Biochemist: The target is a C-type lectin domain of mouse macrophage mannose receptor 1: FYGHCYYFESSFTRSWGQASLECLRMGASLVSIETAAESSFLSYRVEPLKSKTNFWIGMFRNVEGKWLWLNDNPVSFVNWKTGDPSGERNDCVVLASSSGLWNNIHCSSYKGFICK

The starting antibody Fv, numbered sequentially along its heavy (HC) and light (LC) chains, is: VH: EVQLVESGGGLVQPGGSLRLSCAASGFTFSDYDMNWVRQAPGKGLEWVGEITDSRSGVTTHYAESVKGRFTISRDDSKNSLYLQMNSLKTEDTAVYYCARVETPESSRLFRRIIFDPWGQGTTVTVSS VL: DIVMTQTPLSLSVTPGQPASISCKSSQSLLFAGEYNLLNWVLQKPGQSPQRLIYEASNRASGVPDRFSGSGSGTDFTLKISRVEAEDVGVYYCMQQLLLFTFGQGTKLEIK

In silico complex, binder last:
Amino acid sequence: FYGHCYYFESSFTRSWGQASLECLRMGASLVSIETAAESSFLSYRVEPLKSKTNFWIGMFRNVEGKWLWLNDNPVSFVNWKTGDPSGERNDCVVLASSSGLWNNIHCSSYKGFICK
Amino acid sequence: EVQLVESGGGLVQPGGSLRLSCAASGFTFSDYDMNWVRQAPGKGLEWVGEITDSRSGVTTHYAESVKGRFTISRDDSKNSLYLQMNSLKTEDTAVYYCARVETPESSRLFRRIIFDPWGQGTTVTVSS
Amino acid sequence: DIVMTQTPLSLSVTPGQPASISCKSSQSLLFAGEYNLLNWVLQKPGQSPQRLIYEASNRASGVPDRFSGSGSGTDFTLKISRVEAEDVGVYYCMQQLLLFTFGQGTKLEIK
């Protein structure tokens, strides 16, 4: 998509931290979603996988409470599910494969992941 | 008590093969990533490879020095980690340790970041 | 590959005196803007390696408070405030950002 290659892992599940390191070992990062067009593309690609898993993306909340992309890109586009972000210990973000919307959940959860 | 015990070391000729075992006890083995680390005589520690836990789907990674020659596997029903070593070279002579990856309490974003415990090691000597 | 470089490679210390060991990585080990993925490991004479410091500055369980780690990015330091006889051994730094790589080790001896 627009000169980027994406890797979708739906068969193995990882905590957010481990998924991040798996992407890094491939020379990539957990995906940053920077535009509505990119969001639509990813939603289209994950919808057939909705019965398997939701997918970690590269957004996390740092110790100061700020939501950041792991690759240091500026946060300019968001796609939160209504009512999210919510919860004091839900510092990591999944892309819901059924909707393409974002949920924050506990980083120790096991999910699929998307590298870019 | 958490324990790791390596076995299977010995003397082998260059080009030969050897299989090391690591017996685990005192913890739920299938929940943990495992690693092999070696130490040549009088030298420092060298990471050999990892195998991830069975719950997250088993994958392996290797140091470049052993890739294609060594294979890590696990049998969770036997609480055992294995290292199959093929095409052995004299530079593979070392004490081989297995190590469990553990998560400290303070790690918020990560799981499994400390090697703990380490086994006592098994010696492999590759010599004609 | 990430190269880990330790200095000094050998250190001889009078009991009760401080010791300091440097570890440098060829790439930044800072992850998510906050976590330095650098560990310190001790191997005492005739023993298997044991955990010491994780995430650059956190003491592992059971490690005395005379051990401290510091640094960020590419430059890290292990300090022992007052060296004791049981501190003899080889100290390794290890990165865990891209798989795992050990430094060469620093041998600590008592003079």

Structural biologist: Every structure and every verdict on binding here is computed, not measured.

Biochemist: The first trial is HC L109P, in CDR-H3. The leucine rests against target W16 and F60, and its backbone hydrogen-bonds to that of target G17. What does proline do?

Structural biologist: Predicted binding is far weaker, so the starting design remains the incumbent, the best so far. No reliable pose emerges, so I can only infer that proline, with its short side chain and constrained backbone lacking an NH, cannot reproduce leucine's fit.

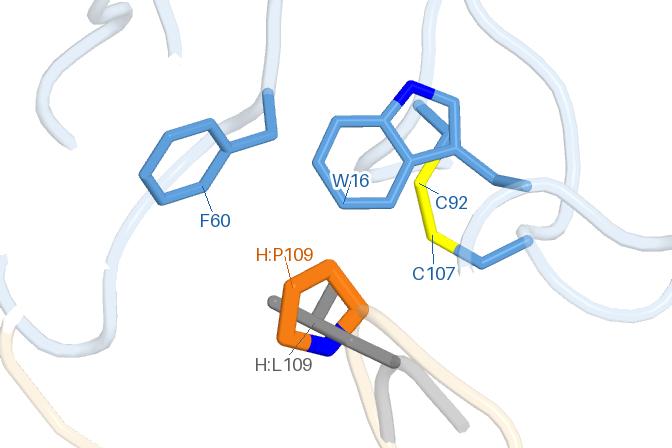
HC L109P is shown with the old side chain in gray, the new one in orange, and target W16, F60, C92 and C107 in blue. Here and below, any dashes link polar atoms that lie close in one sampled model; some don't hold up in repeat predictions, and the text doesn't count them.

Biochemist: LC L98, in CDR-L3, lies against target L24 and R25. What about L98K?

Structural biologist: It ranks about the same, and the incumbent stays. Lysine keeps the contact with target L24, probably through its aliphatic stem, but loses R25.

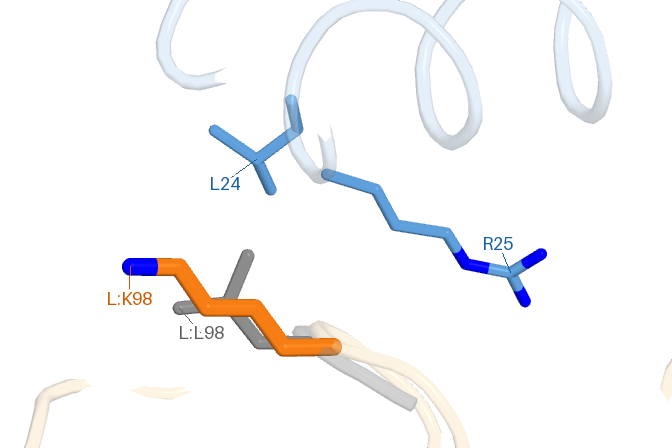
LC L98K is shown beside target L24 and R25.

Biochemist: HC G57, in CDR-H2, only brushes target F12 and R14. How does G57P fare?

Structural biologist: This replacement is expected to help and joins the incumbent. Proline sits against target F12, while neighboring HC S56 rearranges its hydrogen bonds, favoring target T13 over R14. Added nonpolar contact and a stiffer loop may both contribute.

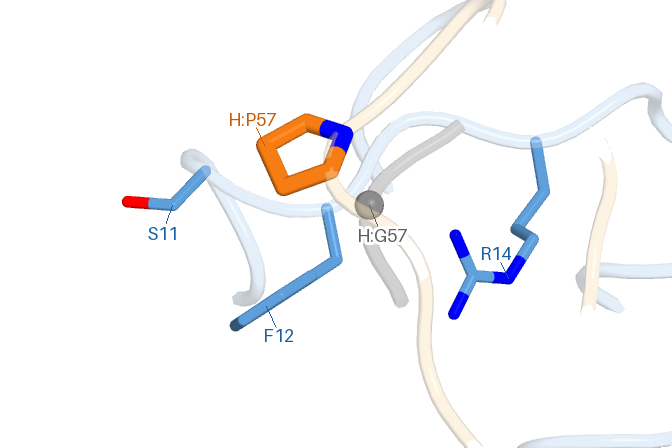
HC G57P appears with target S11, F12 and R14.

Biochemist: In that incumbent, HC F110 of CDR-H3 just grazes target G17. What happens with F110G?

Structural biologist: The design ranks higher and becomes the incumbent. The glycine backbone hydrogen-bonds to target S15. Elsewhere, HC D33 gains a salt bridge to target R14 and HC T52 meets target F12, though some contacts go, including HC P57's packing. Removing a bulky, little-used ring may let the loops settle differently.

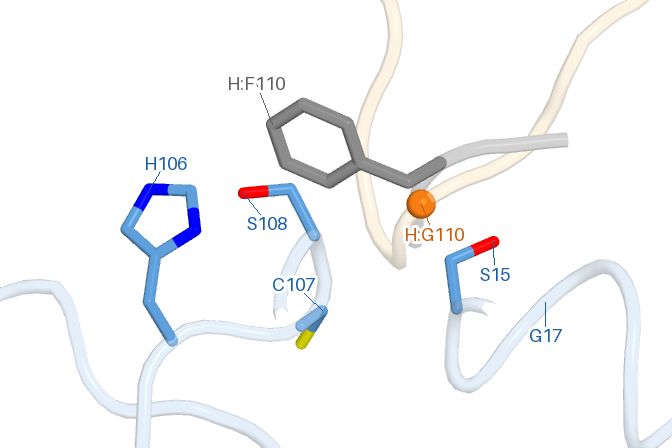
HC F110G is drawn with target S15, G17, H106, C107 and S108.

Biochemist: LC F31, in CDR-L1, nestles among target W16, S20, L21, L24 and L70. And F31S?

Structural biologist: The predicted effect is negative, so phenylalanine stays. Serine holds no consistent contact, the pose shifts, and the salt bridges from HC D33 and E50 to target R14 and R25 disappear. A small polar group presumably cannot cover this largely hydrophobic, mostly helical patch.

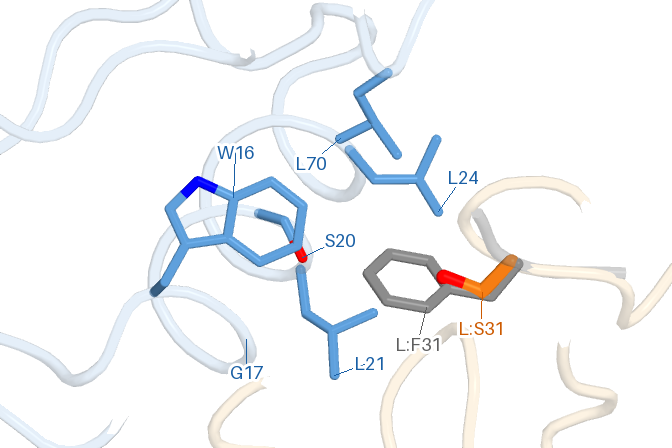
LC F31S is shown with target W16, S20, L21, L24 and L70.

Biochemist: In the same loop, LC E34 leans on target V63. What does E34M give?

Structural biologist: Predicted binding is essentially unchanged, and the incumbent stands. Methionine also lies against target V63, while several HC contacts are traded for others. The charge seems dispensable here.

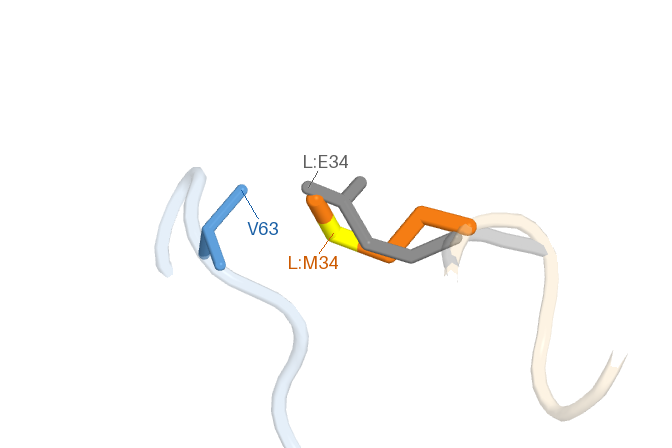
LC E34M appears next to target V63.

Biochemist: HC S56, in CDR-H2, touches target T13 and hydrogen-bonds to its backbone. How about S56N?

Structural biologist: It ranks lower, so serine is kept. Asparagine preserves those contacts and adds a hydrogen bond to target T13. Meanwhile HC R111 gains contact with target G17, and LC F31 loses target L24. These contacts don't clearly explain the decline.

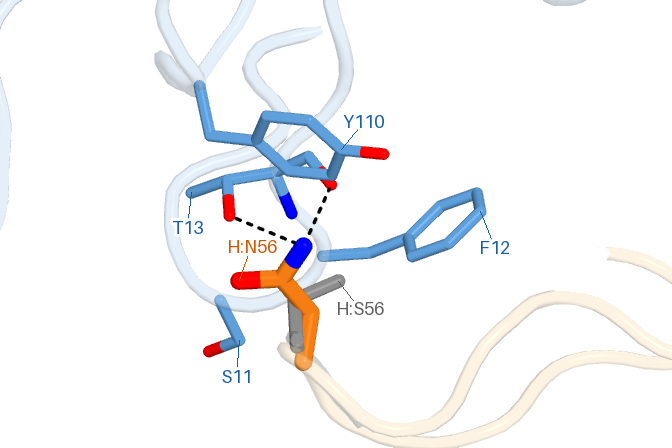
HC S56N is drawn with target S11, F12, T13 and Y110.

Biochemist: LC L99, in CDR-L3, lies along target R25. What comes of L99F?

Structural biologist: The predicted effect is neutral, and leucine stays. Phenylalanine meets the same arginine, as does LC L98 now, while LC F31 slips off target L24. The larger ring seems to offer no net advantage.

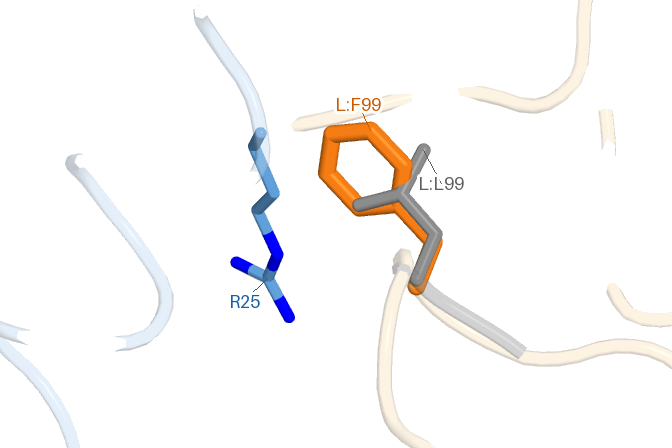
LC L99F is shown beside target R25.

Biochemist: Back at LC E34, which rests on target V63, what does E34D do?

Structural biologist: It ranks about level with the incumbent and isn't adopted. The shorter aspartate only skims target N62 and V63. Together with the methionine result, this suggests that the position contributes little.

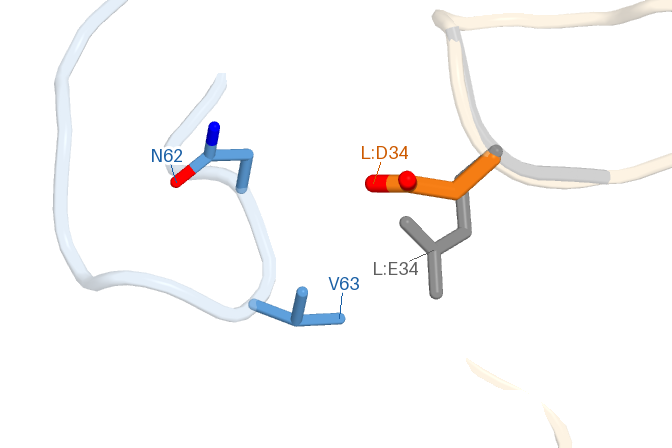
LC E34D appears with target N62 and V63.

Biochemist: HC D53, in CDR-H2, forms a salt bridge with target R14, and both touches and hydrogen-bonds to target Y110. What about D53Y?

Structural biologist: That replacement is predicted to weaken binding and is dropped. Tyrosine lies against target R14 and Y110 and hydrogen-bonds to the T13 backbone, but the salt bridge and the bond to Y110 are gone. A compact negative charge probably suits the arginine better than aromatic bulk does.

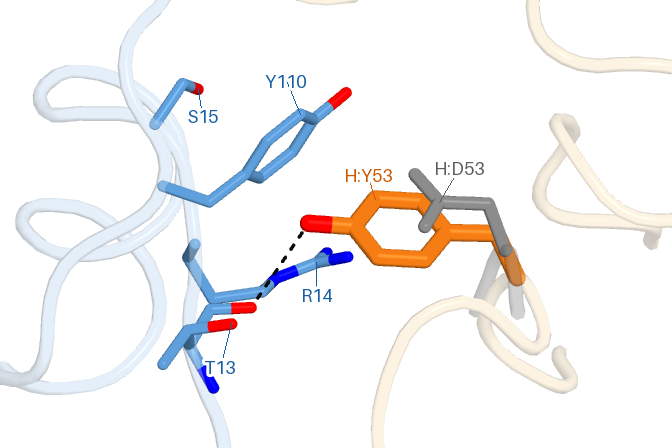
HC D53Y is drawn with target T13, R14, S15 and Y110.

Biochemist: The next trial pairs HC R111V in CDR-H3 with LC F100P in CDR-L3. The arginine hardly reaches target G17 and Q18, and the phenylalanine only brushes target R25. What is the result?

Structural biologist: Predicted binding is stronger, and both enter the incumbent. Valine fits against target G17, while proline remains at the fringe of target R25. A compact nonpolar side chain may suit the helix surface that glycine leaves open, but neither replacement appears alone, so the credit can't be assigned.

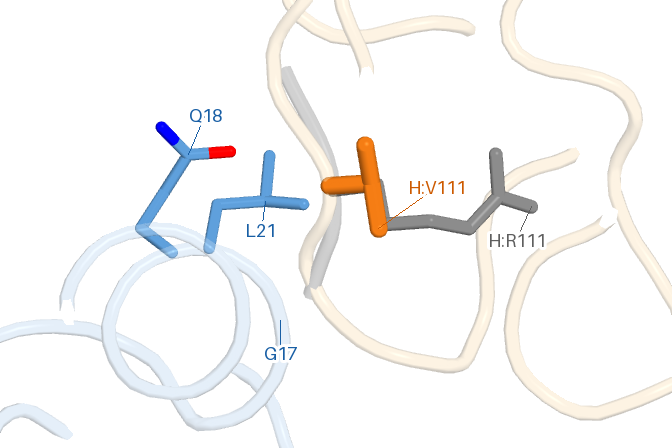
HC R111V is shown with target G17, Q18 and L21.

Biochemist: Now take HC T52S with HC R55T, both in CDR-H2. T52 contacts target F12 and R14, while R55 rests on target Y110 and hydrogen-bonds to it. How does the pair do?

Structural biologist: It is expected to hurt, and the incumbent holds. The antibody takes a different pose, with HC S52 just reaching target K111 and HC T55 skimming target N54, N103, I105 and K111. One or both original residues likely help position the loop.

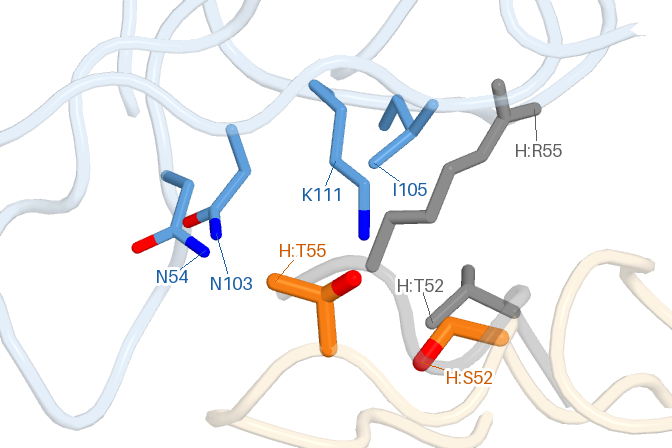
HC R55T and T52S appear with target N54, N103, I105 and K111, with the old binder laid onto the new pose.

Biochemist: HC P57 now makes only glancing contact with target S11 and F12. What does P57L bring?

Structural biologist: The ranking hardly moves, so proline stays. Leucine sits against both target residues and makes a backbone hydrogen bond with S11. Those gains may be offset by the loss of proline's rigidity.

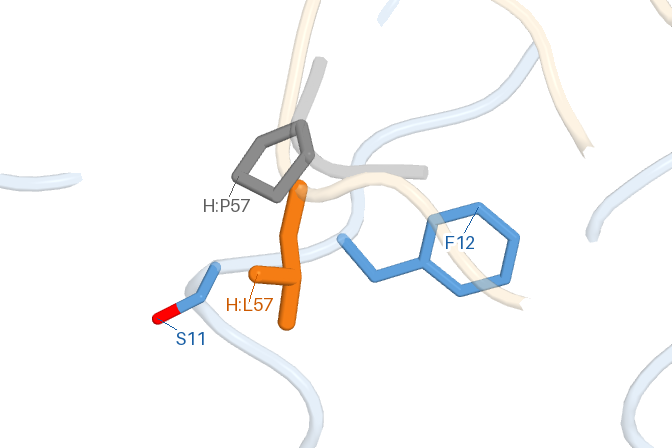
HC P57L is drawn beside target S11 and F12.

Biochemist: What about LC F31S on the present incumbent, where the ring still contacts target W16, S20, L21, L24 and L70?

Structural biologist: Here it ranks far lower and is set aside. Serine retains only a faint contact with target L70. A decline in both backgrounds suggests that the ring is an anchor.

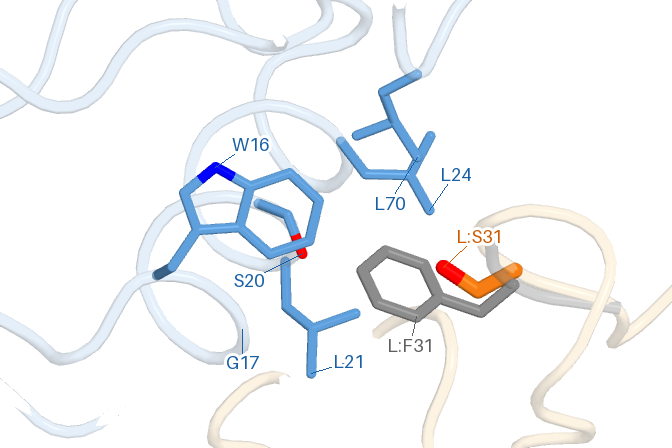
LC F31S appears with target W16, G17, S20, L21, L24 and L70.

Biochemist: Consider HC R108N with HC V111T, in CDR-H3. R108 forms a salt bridge with target D91 and hydrogen-bonds to the backbone of target R61, while V111 sits on target G17. What follows?

Structural biologist: The predicted effect is strongly negative, and neither is kept. The pose shifts, and asparagine merely grazes target C107, though threonine still rests on target G17. Losing arginine's reach and charge is the likelier cause, but this trial doesn't separate the two.

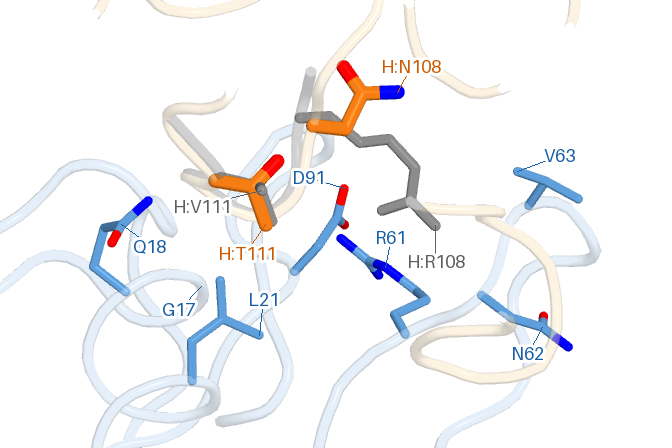
HC R108N and V111T are shown with target G17, Q18, L21, R61 and D91.

Biochemist: Which design is best overall?

Structural biologist: The one carrying HC G57P, F110G and R111V with LC F100P. It ranks far higher than the start, and its interface is confidently predicted. Its sequence is: VH: EVQLVESGGGLVQPGGSLRLSCAASGFTFSDYDMNWVRQAPGKGLEWVGEITDSRSPVTTHYAESVKGRFTISRDDSKNSLYLQMNSLKTEDTAVYYCARVETPESSRLGVRIIFDPWGQGTTVTVSS VL: DIVMTQTPLSLSVTPGQPASISCKSSQSLLFAGEYNLLNWVLQKPGQSPQRLIYEASNRASGVPDRFSGSGSGTDFTLKISRVEAEDVGVYYCMQQLLLPTFGQGTKLEIK

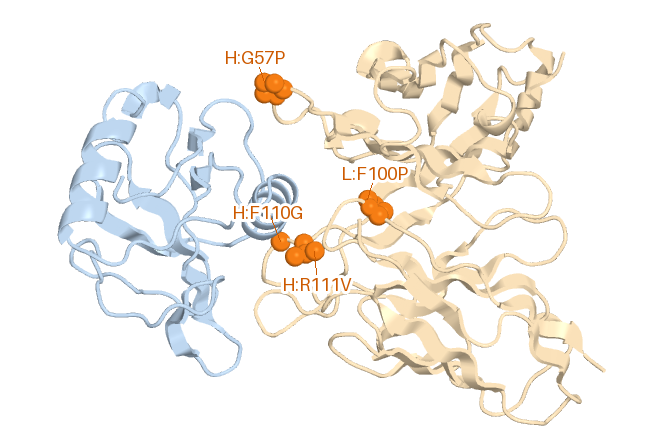
The whole final complex is shown with the target in pale blue, the binder in pale orange, and side chains that differ from the start as orange spheres.

Biochemist: So what does this target want from a binder?

Structural biologist: The predictions favor hydrophobic cover around the target helix: an aromatic ring at LC 31 against target W16, L21, L24 and L70, and leucine at HC 109 against target W16 and F60. They favor complementary charges nearby, with aspartate at HC 53 facing target R14 and probably arginine at HC 108 reaching target D91. HC D33 and E50 also form modelled salt bridges, though no trial varies them.

Compact residues are preferred near target T13, S15 and G17: serine at HC 56, glycine at HC 110 and, at least together with LC P100, valine at HC 111. At HC 57, proline ranks above glycine, and leucine does about as well as proline. LC 34, 98 and 99 tolerate the replacements tried, without predicted gain.

The predictions argue against proline at HC 109, serine at LC 31, tyrosine at HC 53, asparagine at HC 56, and shortening HC T52 and R55 together. They favor preserving the anchors and adjusting loosely engaged loop positions, and an extra hydrogen bond alone does not ensure a higher rank.